Adenosylcobinamide kinase presents a mixed chemical problem at this site. Hydrophobic side chains lie among glutamates and lysines, many of them on loops, so a binder has to cover nonpolar surface while accommodating the charges around it. The starting design is a 65-residue minibinder with two helices. Every structure and outcome described here is computed rather than measured.

Target sequence: MILIIGGNSQGKLQFAQEMLQIENEMISDGGTCQLEEAFEKPLLNNLHLLISRLKQQGLDPYSFIEQGIENKPEITIICDELGLGVVPIDREERELQELTGRLLCDLARRAAQVYRVHCSIPVKIKG

Starting binder: NQREIIITLIISLIRYAISLIRRIIRRLRNAHHHHHDEEDEREIEKDIRLIRRIIRYIRRVIRQL

Predicted structure:
Amino acid sequence: MILIIGGNSQGKLQFAQEMLQIENEMISDGGTCQLEEAFEKPLLNNLHLLISRLKQQGLDPYSFIEQGIENKPEITIICDELGLGVVPIDREERELQELTGRLLCDLARRAAQVYRVHCSIPVKIKG
Amino acid sequence: NQREIIITLIISLIRYAISLIRRIIRRLRNAHHHHHDEEDEREIEKDIRLIRRIIRYIRRVIRQL
């Protein structure tokens, strides 16, 4: 698995599309895709939104994502690094931010390659 | 390392194409047992077109090896 992280709107998707040279139809959007199809395409964008949707439906994001990666170990995943700016006042937003951060640490340990994108500049931090 | 990325992408594309084929078979089996509508036919055609695009893309990517 390849993991691409960075703040919101830092150019992660453009980097992934250039690296893999894939079209939009080959990309799942974690914010809008059907949950059962999230890990079928080569590129899953917005994992942080998928995590939020899984929590809202009472599903365990750790188990869901682990199973998805087991079924498609070659997948590339893009996720926002949450909390790089303002600490949310709302408790649910803080809990989601913490969950996403812990999950990203676990994913980075499992990933063959990790890229961090800041201001459209990708840096390979693992692999 | 670029060769490893390309091989990984080819495997991912093949698995995606297989998942689309399985979805088409499932829809065809449902149509055999139940009335289906134009929406099912449209979804099957959409998946067939997507499989054709995946195959073309795999061929292009293999040429880079």
């Amino acid at each position: 698995m390849i993991l691409i992280i960075g703040g919101n709107s830092q150019g992660k998707l453009q980097f992934a599309q250039e690296m893999l040279q894939i079209e939009n139809e080959m990309i799942s959007d974690g914010g809008t895709c059907q949950l059962e199809e999230a890990f079928e395409k080569p590129l899953l964008n917005n994992l942080h939104l998928l995590i939020s949707r899984l929590k809202q439906q009472g599903l365990d994001p750790y188990s869901f994502i682990e199973q998805g990666i087991e079924n498609k170990p070659e997948i590339t995943i893009i996720c926002d690094e949450l909390g790089l700016g303002v600490v949310p006042i709302d408790r649910e937003e803080r809990e989601l931010q913490e969950l996403t951060g812990r999950l990203l640490c676990d994913l980075a340990r499992r990933a063959a390659q990790v890229y961090r994108v800041h201001c459209s500049i990708p840096v390979k931090i693992k692999g | 390392n670029q060769r490893e990325i390309i091989i990984t992408l080819i495997i991912s594309l093949i698995r995606y194409a297989i998942s689309l084929i399985r979805r088409i078979i499932r829809r065809l089996r449902n149509a055999h047992h139940h009335h289906h509508d134009e929406e099912d036919e449209r979804e099957i055609e959409k998946d067939i077109r997507l499989i054709r695009r995946i195959i073309r893309y795999i061929r292009r990517v293999i040429r880079q090896l």

At the outset, the binder's first helix runs past target Leu20, Pro42 and the Lys72 to Glu74 loop, reaching as far as Glu37. Its second helix lies against target Ile22, Glu25 and Met26. Each step mutates the baseline, meaning the best design so far. Mutations are always in the binder.

## Step 1

Problem: What does His36Leu do in the loop between the helices?

Solution: The predicted effect is neutral, and the baseline stays. Neither histidine nor leucine makes lasting contact with the target, so the added hydrophobicity probably has nothing to act on.

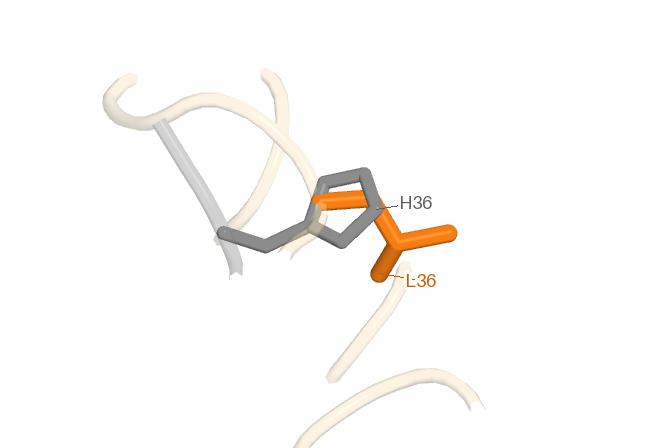
His36Leu, with the old binder laid onto the new pose, the old side chain gray and the new one orange; target residues, blue in close-ups, are too distant to appear. These views use one predicted model apiece and draw its polar contacts as dashes; the description keeps to bonds found in a majority of the models.

## Step 2

Problem: How does Tyr57Leu, in the second helix, fare?

Solution: Its predicted effect is positive, and Leu57 enters the baseline. Tyrosine rested against target Ile22, whereas leucine lightly brushes Gln21, Ile22 and Met26. A smaller aliphatic side chain may fit this largely nonpolar patch more easily, though such faint contacts do not fully explain the gain.

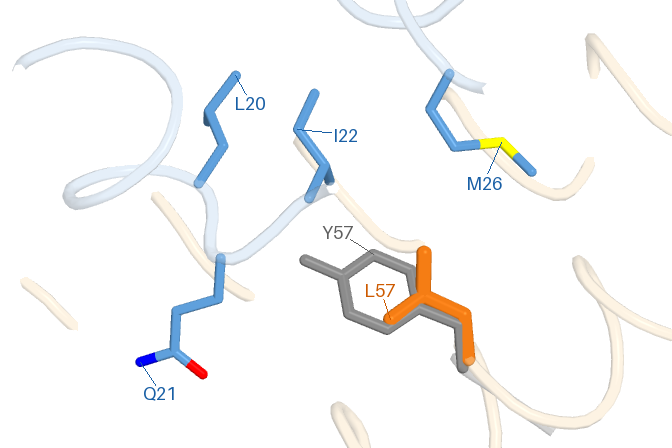
Tyr57Leu beside target Leu20, Gln21, Ile22 and Met26.

## Step 3

Problem: What follows from Arg15Asn in the first helix?

Solution: The prediction is negative, so Arg15 stays. Arginine lies against target Glu74 and forms a salt bridge with it, while asparagine offers only a hydrogen bond. A short, neutral amide seems a poor substitute for a long, charged side chain beside this carboxylate.

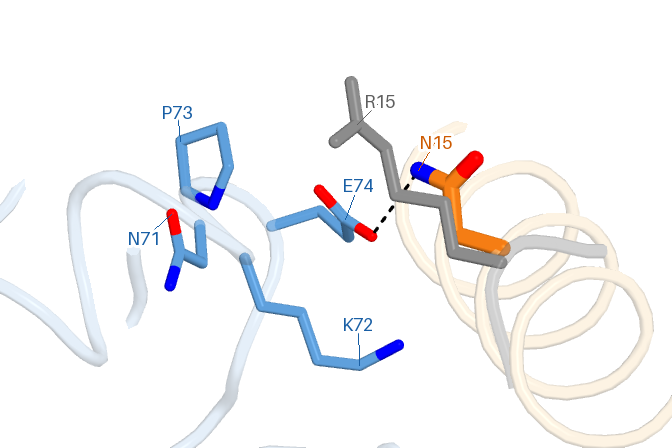
Arg15Asn with target Asn71, Lys72, Pro73 and Glu74.

## Step 4

Problem: Does Asn1Gln, at the binder's amino terminus, make a difference?

Solution: Essentially none is predicted, and the mutation is dropped. Asparagine only grazes target Lys124, and the longer glutamine finds no regular partner, so little appears to be at stake.

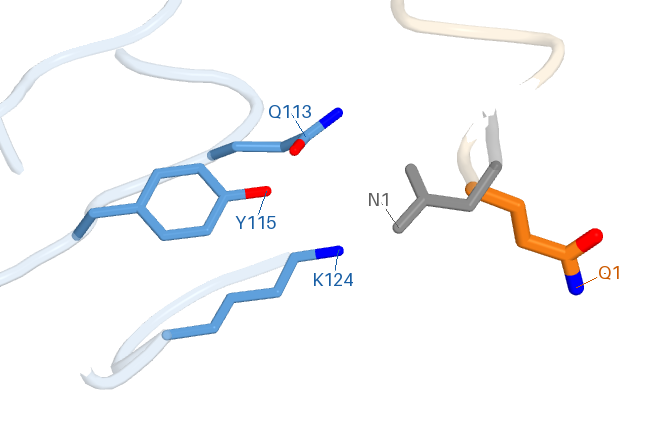
Asn1Gln near target Gln113, Tyr115 and Lys124.

## Step 5

Problem: What happens with Thr8Ser + Tyr16Trp + Glu45Met, which alters both helices?

Solution: The predicted effect is positive, and all three are carried forward. Tyr16 lay against target Met26, Glu40 and Lys41; tryptophan covers Glu40, Lys41 and Pro42. Ser8 meets target Glu74 more lightly than threonine did, and position 45 stays off the interface.

Elsewhere, binder Arg60 gains a salt bridge to target Glu23, binder Arg15 reaches Lys72, and binder Ile5 moves from Met19 to Leu20. Binder Leu9 and Ile54 lose target Ile22 and Met26, respectively. The broad indole plausibly suits the proline ring and the carbon chains of the charged residues, but this step cannot apportion the credit.

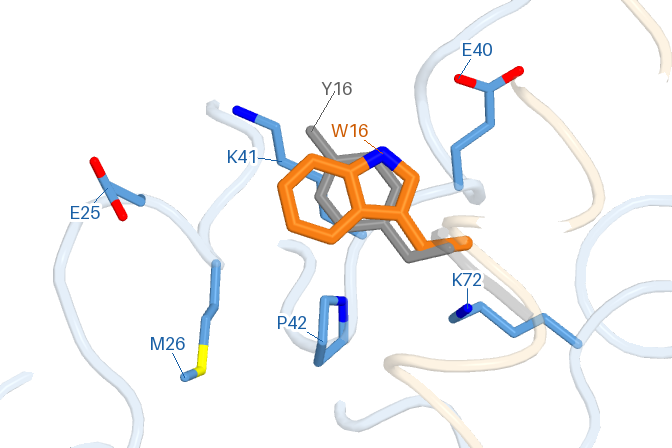
Tyr16Trp among target Met26, Glu40, Lys41 and Pro42.

## Step 6

Problem: How does Ile11Lys + Leu57Ala, one mutation in each helix, compare with the baseline?

Solution: The pair has a negative predicted effect and is set aside. Lys11 lies against target Glu74, which isoleucine only skimmed, and Ala57 retains contact with target Met26. Binder Ile5 leaves target Leu20, while binder Leu9, Trp16 and Arg60 pick up Ile22, Met26 and the Gln21 backbone, respectively. These contacts do not explain the decline, although the smaller nonpolar surface at position 57 is a candidate.

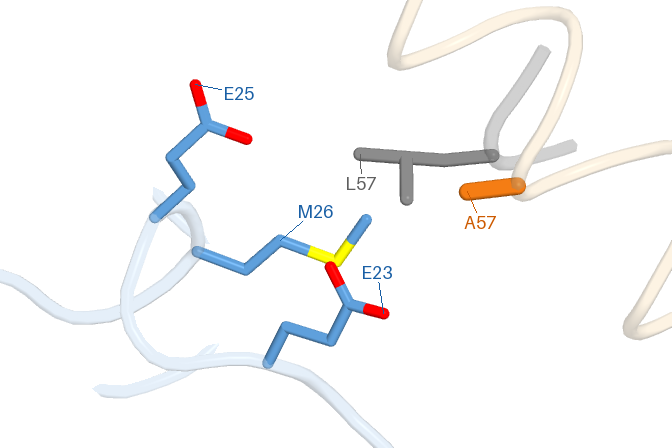
Leu57Ala with target Glu23, Glu25 and Met26.

## Step 7

Problem: What comes of Leu50Asp + Ile54Ala in the second helix?

Solution: Both join the baseline, because the predicted effect is positive. Neither old side chain was steadily engaging the target by now; Asp50 just reaches target Glu25, and Ala54 just reaches Met26.

The first helix also adjusts. Binder Ile5 returns from target Leu20 to Met19, binder Leu9 moves from Pro42 to Leu20, and binder Trp16 gains Met26 as binder Leu13 loses it. An aspartate near a glutamate offers no obvious attraction, so the benefit may come indirectly from this repacking.

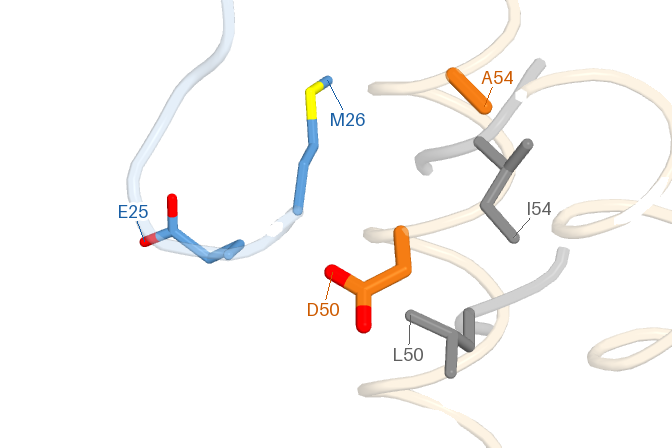
Leu50Asp + Ile54Ala opposite target Glu25 and Met26.

## Step 8

Problem: Ser12Ala removes a hydroxyl from the first helix. What is the result?

Solution: The predicted effect is strongly negative, and serine is retained. Ser12 sits against target Pro42 and hydrogen-bonds to Lys72, with both backbone and side-chain interactions. Alanine touches Pro42 and Glu74 but loses that bonding, and a new contact between binder Leu13 and target Met26 does not compensate. The hydroxyl probably helps fix the helix against the Lys72 loop.

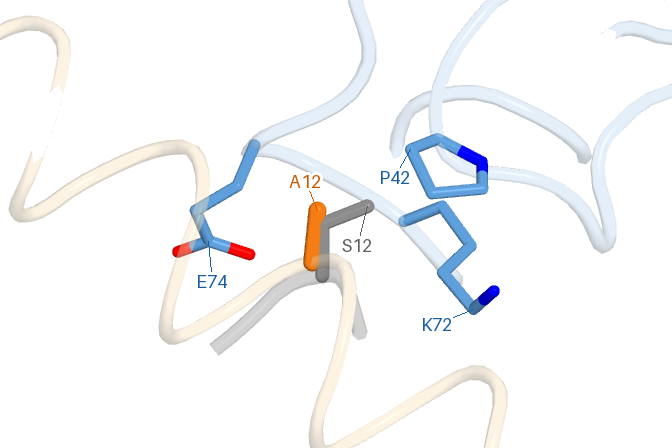
Ser12Ala beside target Pro42, Lys72 and Glu74.

## Step 9

Problem: Does the isomer swap Ile5Leu, early in the first helix, matter?

Solution: The prediction is about level, so Ile5 remains. Its packing against target Met19 gives way to glancing contacts with Ile2, Met19 and Leu20, and binder Ser12 slips off target Pro42. This hydrophobic patch appears to accept either branching pattern.

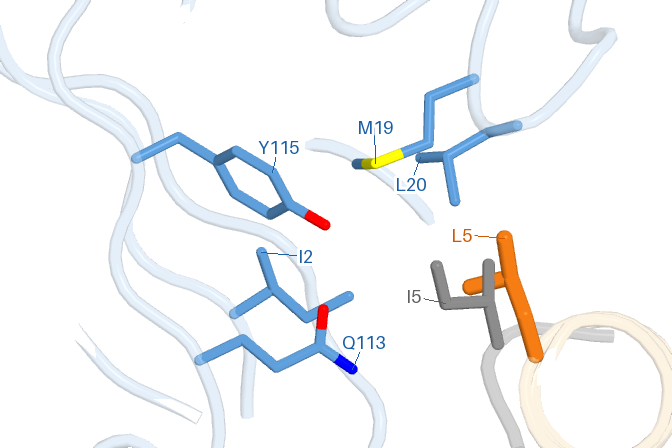
Ile5Leu near target Ile2, Met19, Leu20, Gln113 and Tyr115.

## Step 10

Problem: What does Asn1Tyr + Arg53Val + Arg56Lys do at the terminus and in the second helix?

Solution: A large negative effect is predicted, and none of the three is kept. In the baseline, Arg53 forms salt bridges with target Glu23 and Glu25, Arg56 pairs with Glu23, and Asn1 grazes Gln113 and Lys124. The variant cannot be placed reliably on the target, so its contacts are unknown. Removing a positive charge beside an acidic loop is a plausible cause, but Arg53Val is not tested alone.

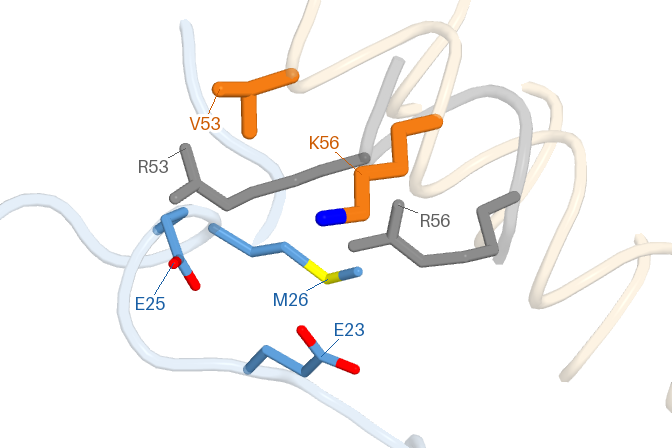
Arg53Val + Arg56Lys with target Glu23, Glu25 and Met26.

## Step 11

Problem: How does the first helix respond to Leu9Phe + Ser12Thr?

Solution: The predicted effect is sharply negative, leaving the baseline in place. Leu9 had rested on target Leu20, and Ser12 had touched Pro42 and bonded to Lys72; no dependable arrangement emerges for their replacements. Both mutations add bulk, which suggests crowding. Threonine keeps a hydroxyl, but its methyl group might disturb the bonding geometry. Either mutation could be responsible.

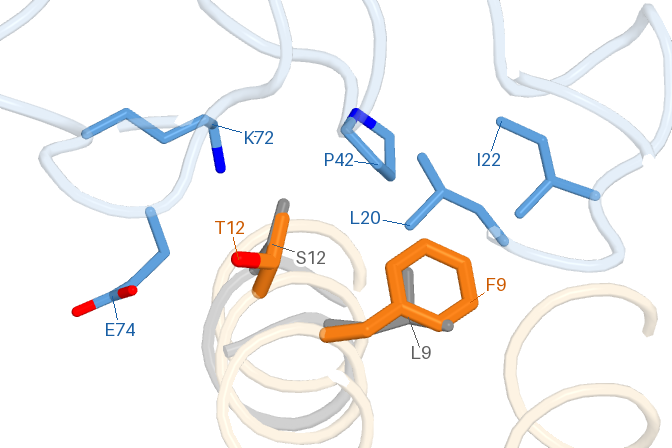
Leu9Phe + Ser12Thr with target Leu20, Ile22, Pro42, Lys72 and Glu74.

## Step 12

Problem: What is the outcome of Ser8His + Trp16Phe + Arg23Tyr, all in the first helix?

Solution: It is strongly negative in the prediction, and the set is discarded. In the baseline, Ser8 skims target Glu74, Trp16 spans Met26, Glu40, Lys41 and Pro42, and Arg23 pairs with Glu37. The variant's position is too uncertain to assign contacts. A smaller ring at 16 and a lost charge at 23 could both contribute, and a role for His8 cannot be excluded.

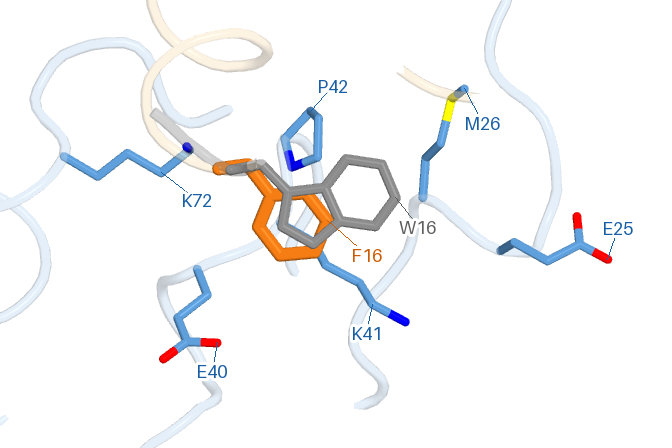
Trp16Phe, with the variant laid onto the earlier design's pose, near target Met26, Glu40, Lys41 and Pro42.

## Step 13

Problem: What changes with Val61Thr, late in the second helix?

Solution: The predicted effect is neutral, and valine stays. A faint contact with target Gln21 becomes a faint one with Met26, and the binder shifts. Its Ile5 moves from target Met19 to Leu20, its Leu9 trades Leu20 for Met26 and Pro42, and its Ile11 leaves Glu74. The gains and losses apparently cancel.

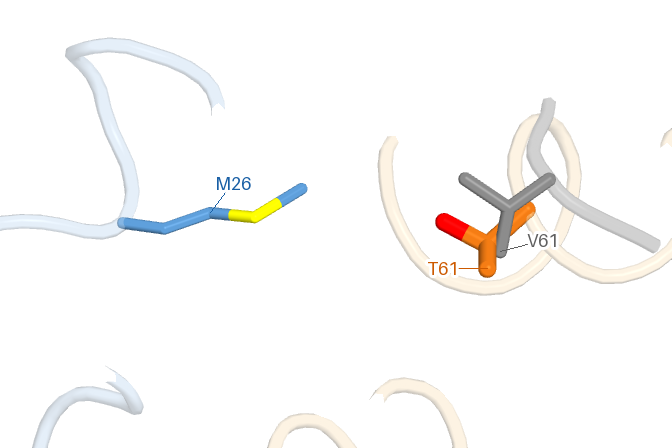
Val61Thr near target Met26, with the old binder laid onto the new pose.

## Step 14

Problem: What does Leu57Ala do on its own?

Solution: Its predicted effect is negative, so leucine remains. Leu57 now nestles against target Gln21, Ile22 and Met26, of which alanine keeps only Met26. Binder Leu9 picks up Ile22, but binder Arg53 loses its salt bridges to target Glu23 and Glu25. Together with step 2, this suggests that a medium aliphatic side chain fits best, with alanine too short and tyrosine perhaps too bulky or polar.

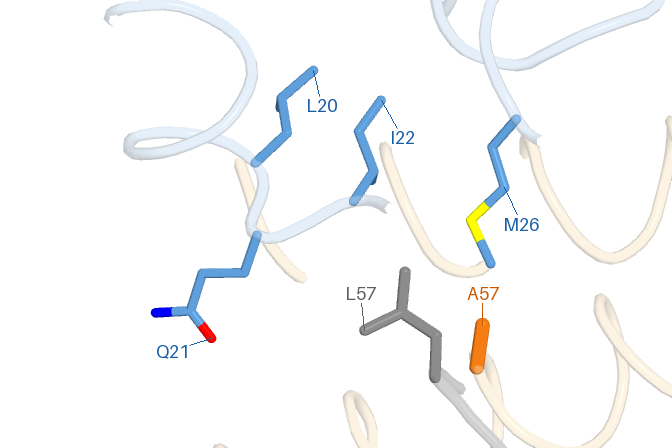
Leu57Ala beside target Leu20, Gln21, Ile22 and Met26.

## Step 15

Problem: How does the combination Asn1Ser + Leu57Ala + Val61Thr fare?

Solution: The prediction is negative, and the baseline holds. Positions 1 and 61 lose their marginal contacts, and Ala57 again keeps only target Met26 while binder Leu9 gains Ile22. Since Val61Thr alone was neutral and Leu57Ala alone was negative, the alanine is the likeliest cause.

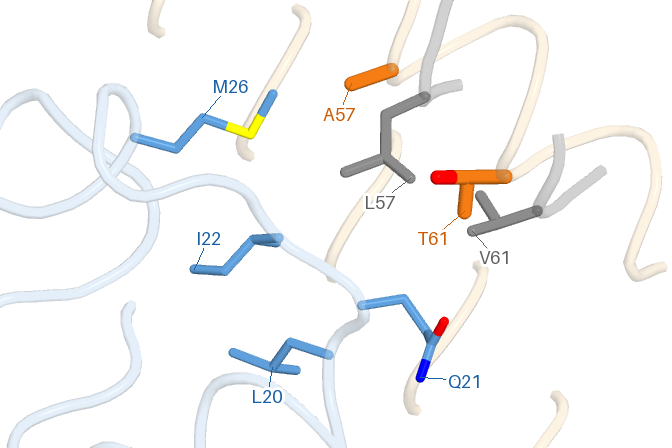
Leu57Ala + Val61Thr with target Leu20, Gln21, Ile22 and Met26.

## Step 16

Problem: Trp16Tyr restores a starting residue in the first helix. What follows?

Solution: The predicted effect is negative and large, so Trp16 stays. Tyrosine still meets target Met26, Glu40 and Lys41 but misses Pro42. Binder Leu9 gains target Ile22 and Pro42, and binder Leu13 gains Met26, yet on the second helix Arg53 loses its salt bridges and Leu57 loses target Gln21. The larger indole may therefore help seat both helices, which supports a role for it in the gain at step 5.

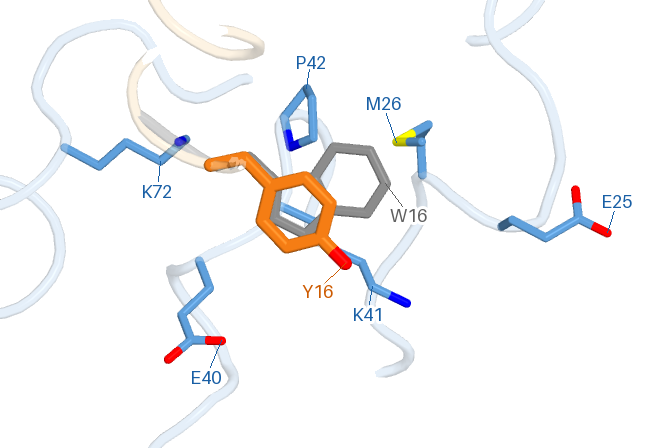
Trp16Tyr among target Met26, Glu40, Lys41 and Pro42.

## Step 17

Problem: What results from Ile6Lys + Ile11Lys + Leu28Ile along the first helix?

Solution: A positive effect is predicted, and this design becomes the baseline. Lys6 brushes target Gln21, where isoleucine had no regular contact. Lys11 lies against target Glu74 as Ile11 did, and position 28 remains off the interface. Binder Arg15 shifts its packing from target Glu74 to Lys72, and binder Ser12 loses Pro42.

Extra positive charge may complement this glutamate-rich site, although neither lysine shows a salt bridge and no mutation is isolated. Lys11 is evidently tolerated here, which points further toward Leu57Ala as the trouble in step 6.

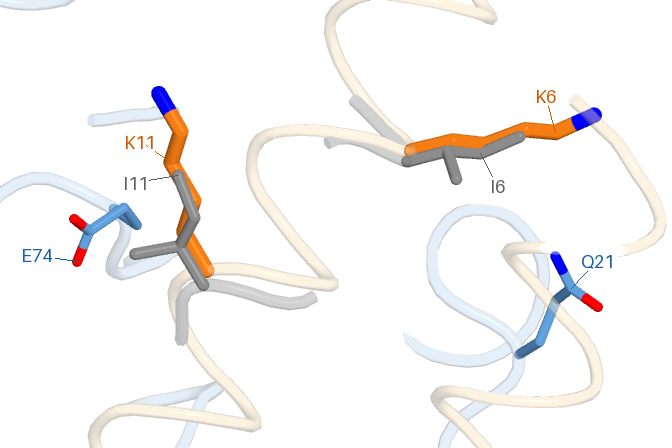
Ile6Lys + Ile11Lys with target Gln21 and Glu74.

## Step 18

Problem: What does Lys11Met + Arg23Glu do in the first helix?

Solution: The predicted effect is strongly negative, and neither mutation is adopted. Met11 preserves the packing against target Glu74, but Glu23 of the binder finds no partner where arginine had formed salt bridges with target Glu37 and Glu40. Binder Ser12 regains target Pro42, while binder Ile5, Arg15 and Arg53 lose target Ile2, Lys72 and Glu23, respectively. Repulsion from the reversed charge is the likeliest explanation, though losing the lysine may contribute.

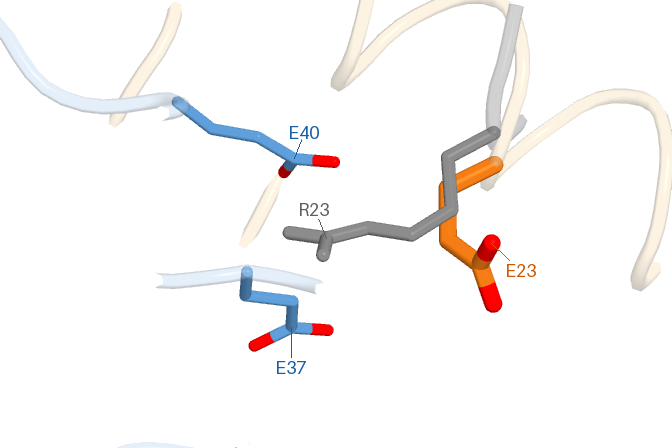
Arg23Glu opposite target Glu37 and Glu40.

## The resulting design

The best design is the one from step 17. It is predicted to be far better than the start, with a confidently modelled interface, and carries Ile6Lys + Thr8Ser + Ile11Lys + Tyr16Trp + Leu28Ile + Glu45Met + Leu50Asp + Ile54Ala + Tyr57Leu.

Final binder: NQREIKISLIKSLIRWAISLIRRIIRRIRNAHHHHHDEEDEREIMKDIRDIRRAIRLIRRVIRQL

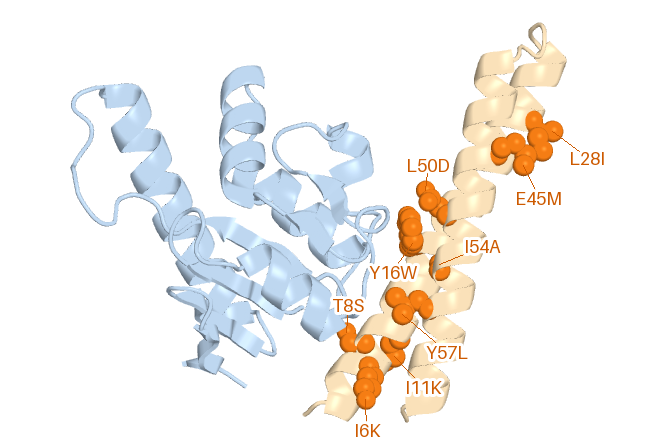
The whole final complex, with the target pale blue, the binder pale orange and side chains that differ from the start as orange spheres.

## What this target wants

The predictions favor serine at binder position 12, hydrogen-bonded to target Lys72, and tryptophan at 16, spread across Met26, Glu40, Lys41 and Pro42. Single mutations at these positions bring large predicted losses. The models also prefer leucine at 57, against target Gln21, Ile22 and Met26, and arginine at 15, paired with Glu74. Binder Ile5, Leu9 and Leu13 add aliphatic packing on target Met19, Leu20 and Pro42, respectively, while binder Arg60 and Gln64 hydrogen-bond to Gln21.

Around this core, the predictions favor positive charge facing the target's glutamates: binder Arg23 toward Glu37 and Glu40, binder Arg53 toward Glu23 and Glu25, and possibly binder Lys11 toward Glu74. That evidence comes from combined mutations and is less certain for any one position.

The predictions argue against removing the hydroxyl at 12, shrinking the ring at 16, cutting 57 back to alanine or replacing Arg15 with a short neutral residue. More tentatively, they disfavor adding bulk at 9 and 12 together, or giving up the positive charge at 23 or 53.